Designing a nanobody against a bacterial DUF4258 protein

The target, a bacterial DUF4258 domain-containing protein: MRFHYSKHLHEELDRRKISRKLLEQVLQGPEQKVPEVDNVTCYQSQVEIEGKPCLLRVMVNETVDPPVVVTVYRTSKISKYWRVP

The starting nanobody (VHH), 119 residues long: QLQLVESGGGLVQPGGSLRLSCEASGSIFADNDNAWYRQAPGKQRELVAWIFPNGDAVYADSVKGRFTISRDNAKNTVYLQMNSLRPEDTAIYYCAAVRVDDDRFVFHWGKGTPVTVSS

Modelled complex:
């Protein structure tokens, strides 16, 4: 699946110190897809960055083709966002 | 402080055209992404068109071939040319800029400009 990356996304990767490789891994195989507001879907996976567990959350608008990756961030507050089946 | 002001909406017959404008404070549109969204009564806002810094654009399937997003960086203005309008295009149209805080993203929205397509 191909994605179009926003300029904001590139700036957020640098600002939040998230590798492009990690972003691409989550986009190609997210552990969870969670609906957000305004027809955005969050692709999220539990990852380890610098030895610390965290959740990588990638905001994608799938209503256009190719989908637009709007932004990304990481959080240590995994239980806040992680969906339990 | 970012301010987005939409204009150009109104009442139009099916098959007609409208051109929406979105003016922004400062030079916020230069080298940035911009978008148009719309919200029909009882529905969530949906992405209509997105323009990237290099001028490339993506569109919702429902508007491809009929709508064109463009940008004039000198005027800090983003446009949406809407042709071959249909009644299902009736909505409030919003200009958007992306903003992210620590644990969620937030769109910065204008106040909206209503478009009604009706015979």
């Amino acid at each position: 699946m191909r994605f179009h990356y926003s300029k904001h996304l590139h700036e957020e990767l640098d600002r939040r110190k998230i590798s492009r490789k990690l972003l691409e891994q989550v986009l190609q195989g997210p552990e969870q897809k969670v609906p957000e507001v305004d027809n955005v879907t969050c692709y999220q996976s539990q990852v380890e960055i610098e030895g610390k567990p965290c959740l990588l959350r990638v905001m994608v608008n799938e209503t256009v083709d190719p989908p637009v990756v709007v932004t990304v961030y990481r959080t240590s507050k995994i239980s806040k966002y992680w969906r339990v089946p | 402080q970012l301010q987005l002001v939409e204009s150009g909406g109104g009442l139009v017959q099916p098959g007609g055209s409208l051109r929406l404008s979105c003016e922004a404070s400062g030079s916020i549109f230069a080298d940035n992404d911009n978008a148009w969204y719309r919200q029909a009564p009882g529905k969530q806002r949906e992405l209509v068109a997105w323009i990237f810094p290099n001028g490339d654009a993506v569109y919702a399937d429902s508007v491809k071939g009929r709508f064109t997003i463009s940008r004039d960086n000198a005027k800090n203005t983003v446009y949406l040319q809407m042709n071959s309008l249909r009644p299902e295009d009736t909505a409030i149209y919003y200009c958007a800029a992306v903003r992210v805080d620590d644990d969620r993203f937030v769109f910065h929205w204008g106040k909206g400009t209503p478009v009604t397509v009706s015979s």

The site centres on target strands carrying V37, V40, M59, V68, V70, T71 and Y73. Around this largely hydrophobic surface lie the target's H4, S6, K7 and H8, a loop with D38 and N39, and a basic patch with K77 and K80. All effects on binding are predictions from assessing computer-generated structures, and neither structures nor outcomes are measured. Numbering is sequential along each chain and follows no antibody scheme. Each candidate is made from, and compared with, the best design so far, called the incumbent.

Q: What does D31S in CDR1 do?

A: It is predicted to be neutral, and the starting design stays. The binder's D31 makes a backbone hydrogen bond to target K7, whereas serine only grazes that lysine. The bond therefore seems to contribute little.

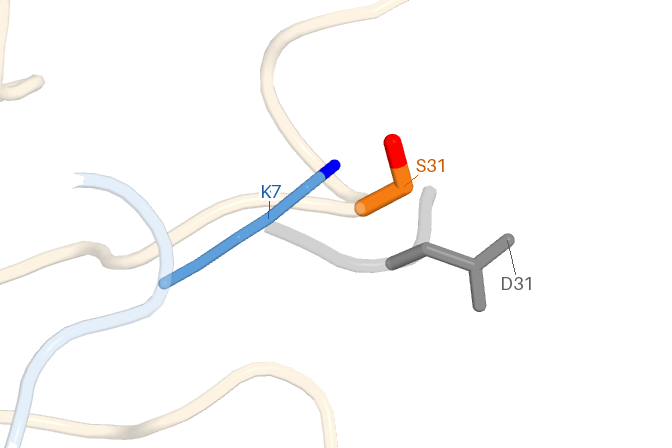
D31S beside target K7, with the old side chain gray, the new one orange and target residues blue. Only one of the repeated predictions is pictured each time, with dashes for its possible hydrogen bonds; the description keeps to bonds found in a majority of the models.

Q: How does W50Y/P53Q in CDR2 fare?

A: This candidate comes out behind in the prediction. In the incumbent, W50 rests on target V68 and V70, and P53 on target K7. The candidate has no reliable modelled pose, so its contacts are unknown. A smaller aromatic ring or a looser loop could be responsible, but the two mutations cannot be separated here.

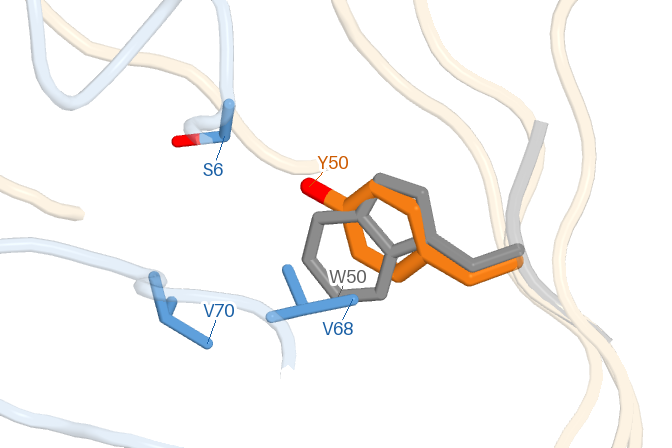
W50Y overlaid on the incumbent's pose, with target S6, V68 and V70.

Q: What about F52Y, also in CDR2?

A: The mutation is predicted to be deleterious. The binder's F52 lies against target H4, S6 and V68. Tyrosine adds only a hydroxyl, which may lack room or a polar partner there, although the candidate cannot be placed firmly enough to tell.

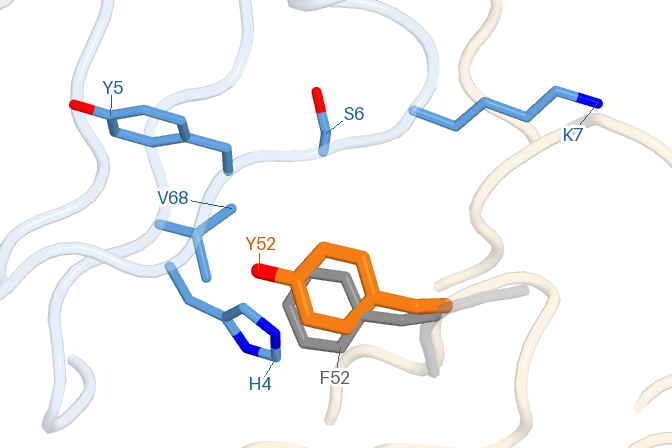
F52Y overlaid on the incumbent's pose, with target H4, S6, K7 and V68.

Q: What follows from lengthening a CDR1 acid with D31E?

A: The prediction is level, and the incumbent stays. Glutamate has no lasting target contact, so the backbone bond to target K7 goes. Binder V98 also leaves target V70, and binder D103 stops packing against target Y81, apparently at little net cost.

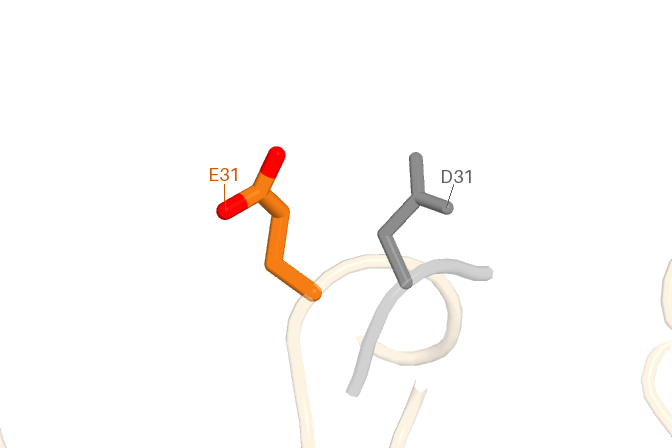
D31E, with no target residue near enough to draw.

Q: How does V58N in CDR2 compare?

A: It falls behind in the prediction. The binder's V58 meets target V64 in a hydrophobic contact that a polar amide would plausibly serve less well. The new pose is too uncertain to confirm this.

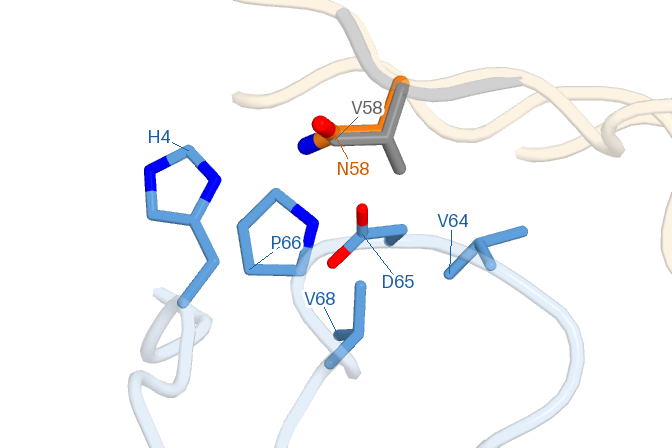
V58N overlaid on the incumbent's pose, with target H4, V64 and V68.

Q: What happens with I28T/R104E, in CDR1 and CDR3?

A: The pair is predicted to be beneficial and becomes the incumbent. Binder position 28 has no stable target contact before or after. The binder's R104 brushes target Y73, while E104 holds no contact. Elsewhere, framework R45 gains packing against target D38, and binder D103 loses its packing against target Y81. These shifts hardly explain the gain. Negative charge may suit the target's basic patch, but neither mutation is isolated.

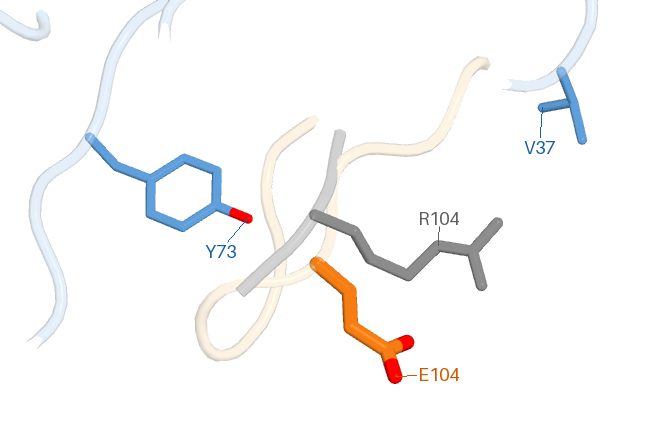
R104E with target V37 and Y73.

Q: What is the effect of N54D in CDR2?

A: It is predicted to be deleterious and is dropped. The binder's N54 has no regular partner, while aspartate reaches target H8. The framework gains contacts with target D38 and N39, but CDR1 residues D31 and D33 lose their hydrogen bonds to target K7, and D33 leaves target S6. In this setting the exchange appears unfavorable.

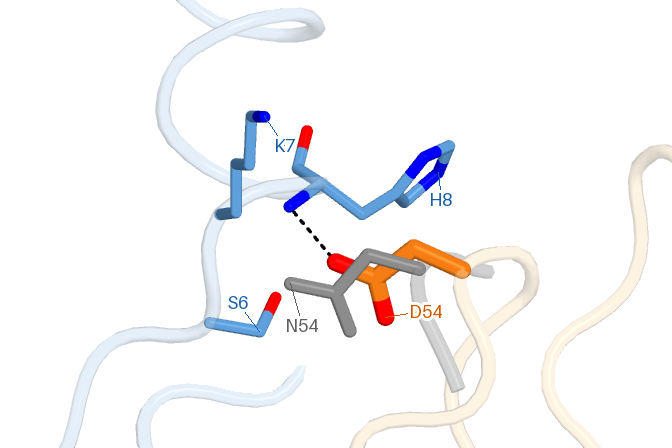
N54D with target S6, K7 and H8.

Q: How does P53N in CDR2 turn out?

A: The candidate comes out behind in the prediction. The binder's P53 sits against target K7, and no dependable pose emerges with asparagine. Proline restricts the backbone, so it may be holding CDR2 in a useful shape.

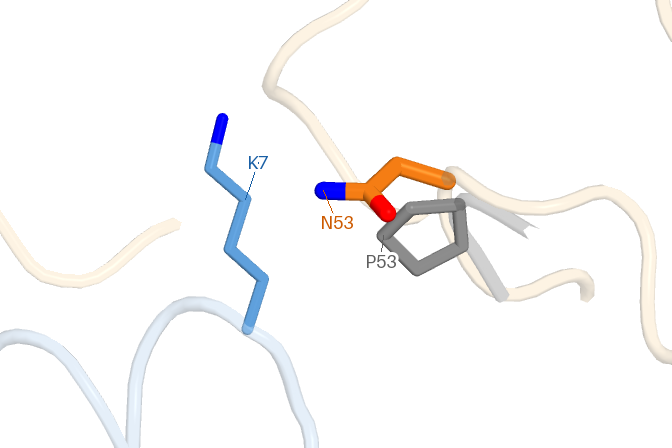
P53N overlaid on the incumbent's pose, with target K7.

Q: And P53M/V100N, spanning CDR2 and CDR3?

A: This pair is predicted to be strongly deleterious. It replaces both the proline against target K7 and the valine against target T71, and the new contacts cannot be assigned. Loosening one loop while making another more polar could compound the damage, though each mutation's share is unknown.

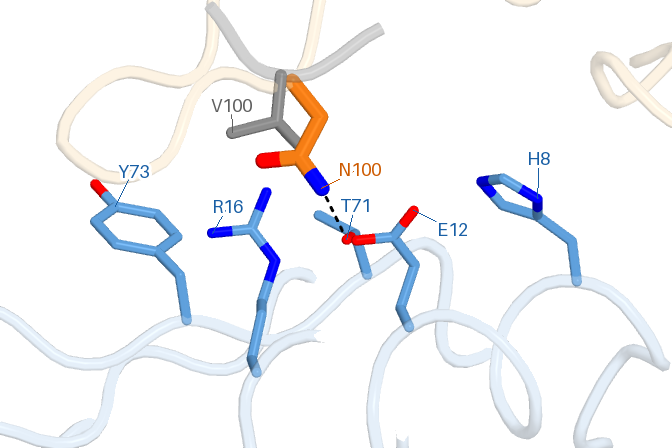
V100N with target H8, R16, T71 and Y73.

Q: What does D33P in CDR1 do?

A: It comes out ahead in the prediction and joins I28T/R104E in the incumbent. The binder's D33 touches target S6 and K7 and bonds to the K7 backbone, whereas proline just skims target V70. Binder F52 gains target V70, and framework Y37 packs against target D38 and bonds to its backbone. Binder D31 and Q44 lose hydrogen bonds to target K7 and N39 respectively, and binder R45 loses packing against target D38. Since proline touches so little, the benefit probably comes from loop shape and a reseated binder.

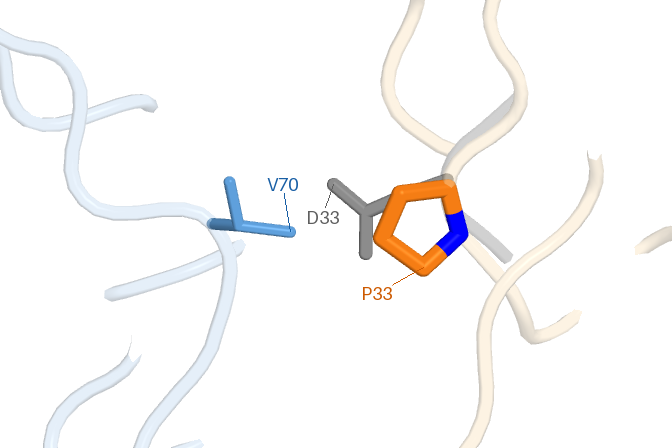
D33P with target V70.

Q: What follows from shortening a CDR3 acid with E104D?

A: The mutation is predicted to be neutral, so E104 stays. Glutamate only brushes target Y73 and Y81, while aspartate forms salt bridges with target K77 and K80 and a hydrogen bond to Y81. However, binder D103 loses its own bridge to K77 and its backbone bonds to Y73 and Y81. The neighboring acids seem to trade roles.

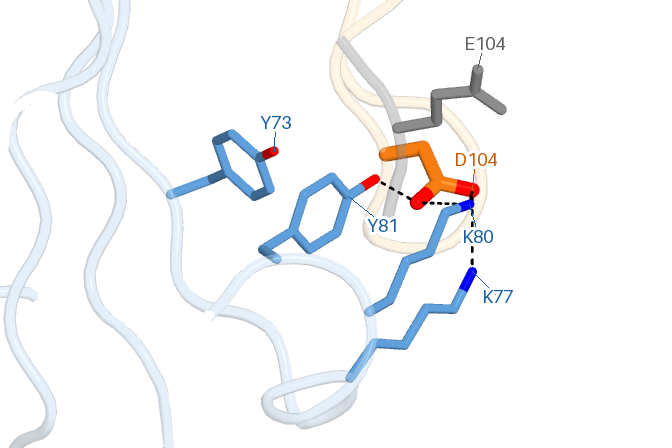
E104D with target Y73, K77, K80 and Y81.

Q: How does A30S/R99E, in CDR1 and CDR3, fare?

A: It ties with the incumbent in the prediction and is not kept. Neither position engages the target before or after, which may be why even a charge reversal is tolerated.

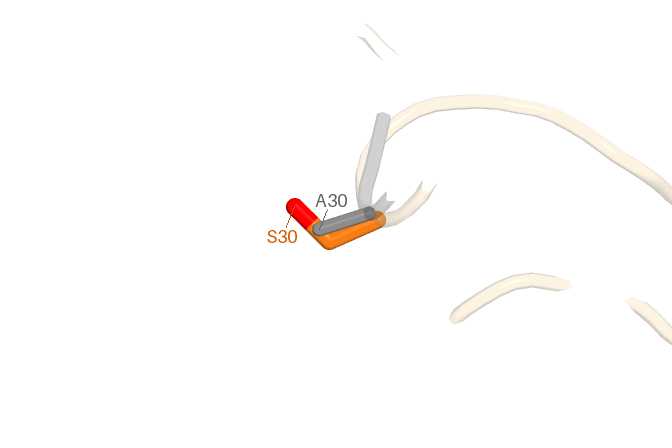
A30S, with no target residue near enough to draw.

Q: What does P53Q do on its own?

A: It is predicted to be deleterious. The binder's P53 now lies against target H8, and glutamine keeps that contact and adds a hydrogen bond. Binder V98 gains target V70, but binder F52 loses it, and binder D56 and D103 lose hydrogen bonds to target K7 and Y73 respectively. As with the other replacements here, losing proline's rigidity is a plausible cause.

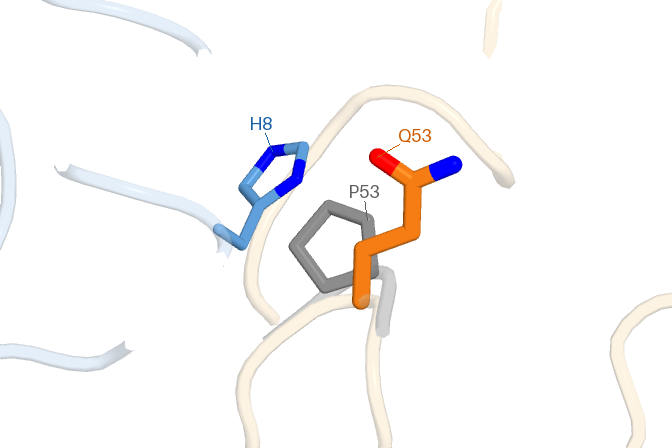
P53Q with target H8.

Q: What about F105Y in CDR3?

A: The prediction puts it behind. The binder's F105 nestles among target V40, M59, V70 and T71. Tyrosine keeps M59 and T71 but exchanges both valines for Y73, suggesting that its hydroxyl suits this hydrophobic patch poorly. Among other shifts, framework R45 loses its salt bridge with target D38.

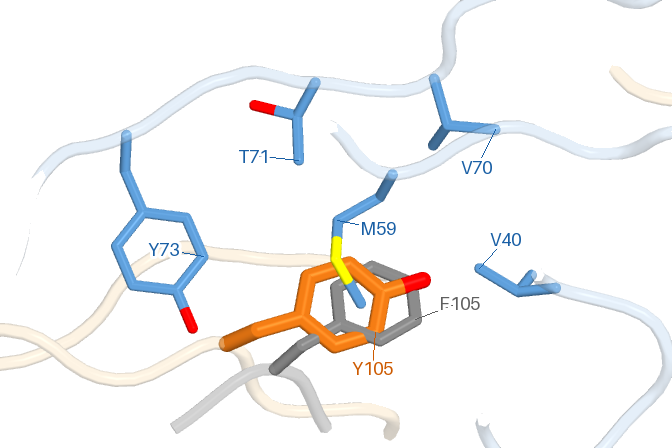
F105Y with target V40, M59, V70, T71 and Y73.

Q: How does N34M/D103E, in CDR1 and CDR3, compare?

A: It is predicted to be neutral and is set aside. Binder position 34 stays out of contact. The binder's D103 makes backbone bonds to target Y73 and Y81 and a salt bridge with K77, while the longer glutamate bonds to target T75 and S76 instead. Binder D102 and F105 gain backbone bonds to target K77 and Y73 respectively, although F105 leaves target V40 and V70. Gains and losses appear to balance.

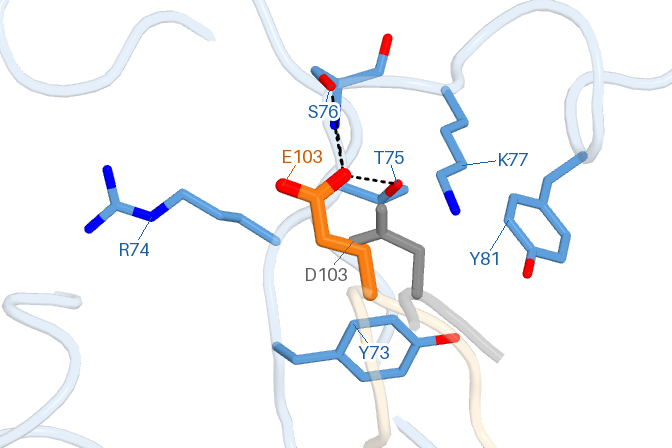
D103E with target Y73, T75, S76, K77 and Y81.

Q: What does N54D do in the present incumbent?

A: Here it is predicted to be beneficial, and it is carried forward. The binder's N54 now touches target K7. Aspartate keeps that contact, adds packing against target H8 and bonds to the H8 backbone, with no losses elsewhere. Its charge may also suit the lysine, though no salt bridge appears. Only D33P distinguishes this candidate from the earlier N54D candidate, so the proline presumably positions CDR2 to use the acid.

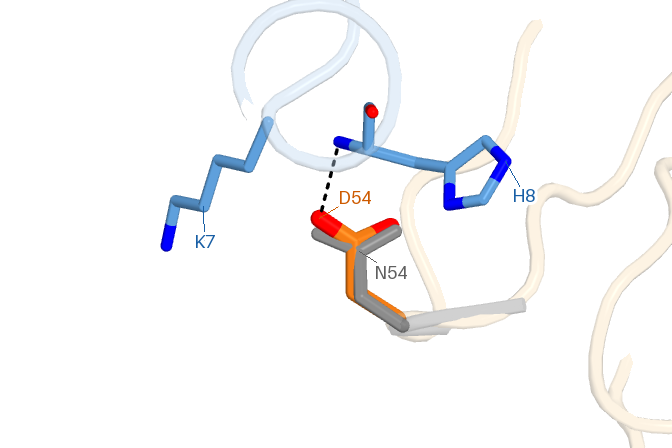
N54D with target K7 and H8.

Q: What happens with R99S/D103E in CDR3?

A: The prediction shows no clear change, and the incumbent stays. Binder position 99 remains without a partner. E103 again exchanges the bridge to target K77 for hydrogen bonds to target T75 and S76. Binder F105 leaves target V70, but new contacts, including a backbone bond from binder D102 to target K77, may compensate.

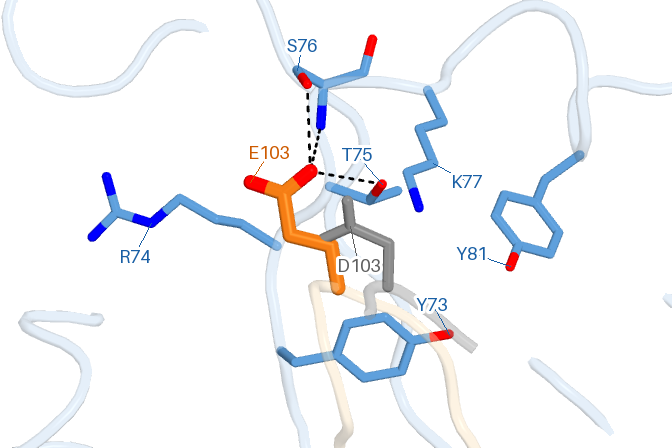
D103E, from R99S/D103E, with target Y73, T75, S76 and K77.

Q: How does D31H/D103E, in CDR1 and CDR3, turn out?

A: It is predicted to be neutral and is not adopted. The binder's D31 only grazes target H8, and histidine makes a backbone bond to it, while binder D54 loses its bond to the H8 backbone. E103 shifts to target T75 and S76 as before, and binder F105 gains a backbone bond to target Y73 but leaves V40. Contacts seem to be redistributed without net gain.

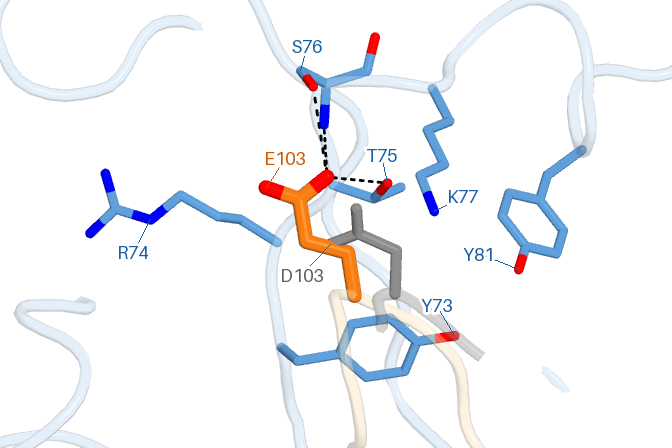
D103E, from D31H/D103E, with target Y73, T75, S76 and K77.

The best design overall carries I28T/D33P/N54D/R104E. It comes out far ahead of the start in the prediction, with moderate confidence in its modelled interface.

Its sequence: QLQLVESGGGLVQPGGSLRLSCEASGSTFADNPNAWYRQAPGKQRELVAWIFPDGDAVYADSVKGRFTISRDNAKNTVYLQMNSLRPEDTAIYYCAAVRVDDDEFVFHWGKGTPVTVSS

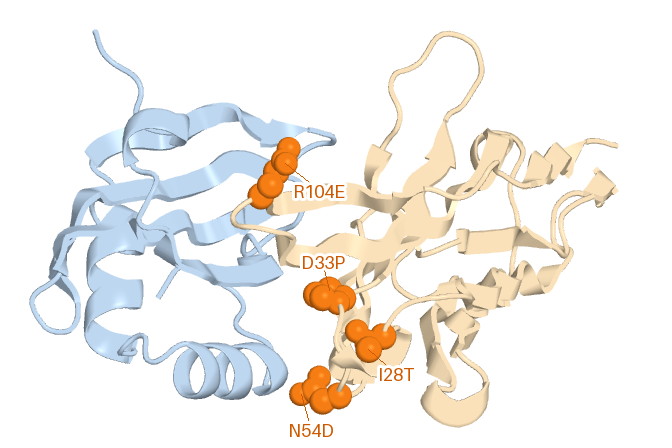
The final complex, with the target pale blue, the binder pale orange and the mutated side chains as orange spheres.

Against this target, the predictions favor hydrophobic side chains over the strands. Binder W50 and F52 cover target V70, F52 and V58 meet target V68, F105 sits among target V40, M59, V70 and T71, and F107 lies on target V37 and V40. Polar contacts surround this core: framework Y37 and R45 hold target D38, and an acid at binder position 103 faces target T75 to K77, with either aspartate or glutamate tolerated.

The predictions also favor prolines at binder positions 33 and 53, aspartate at 54 once P33 is present, and T28 together with an acid at 104. Binder positions 30, 31, 34 and 99 tolerate the mutations tried. The changes to avoid, by these predictions, are replacing the binder's P53, adding a hydroxyl to F52 or F105, and putting a polar amide at position 58.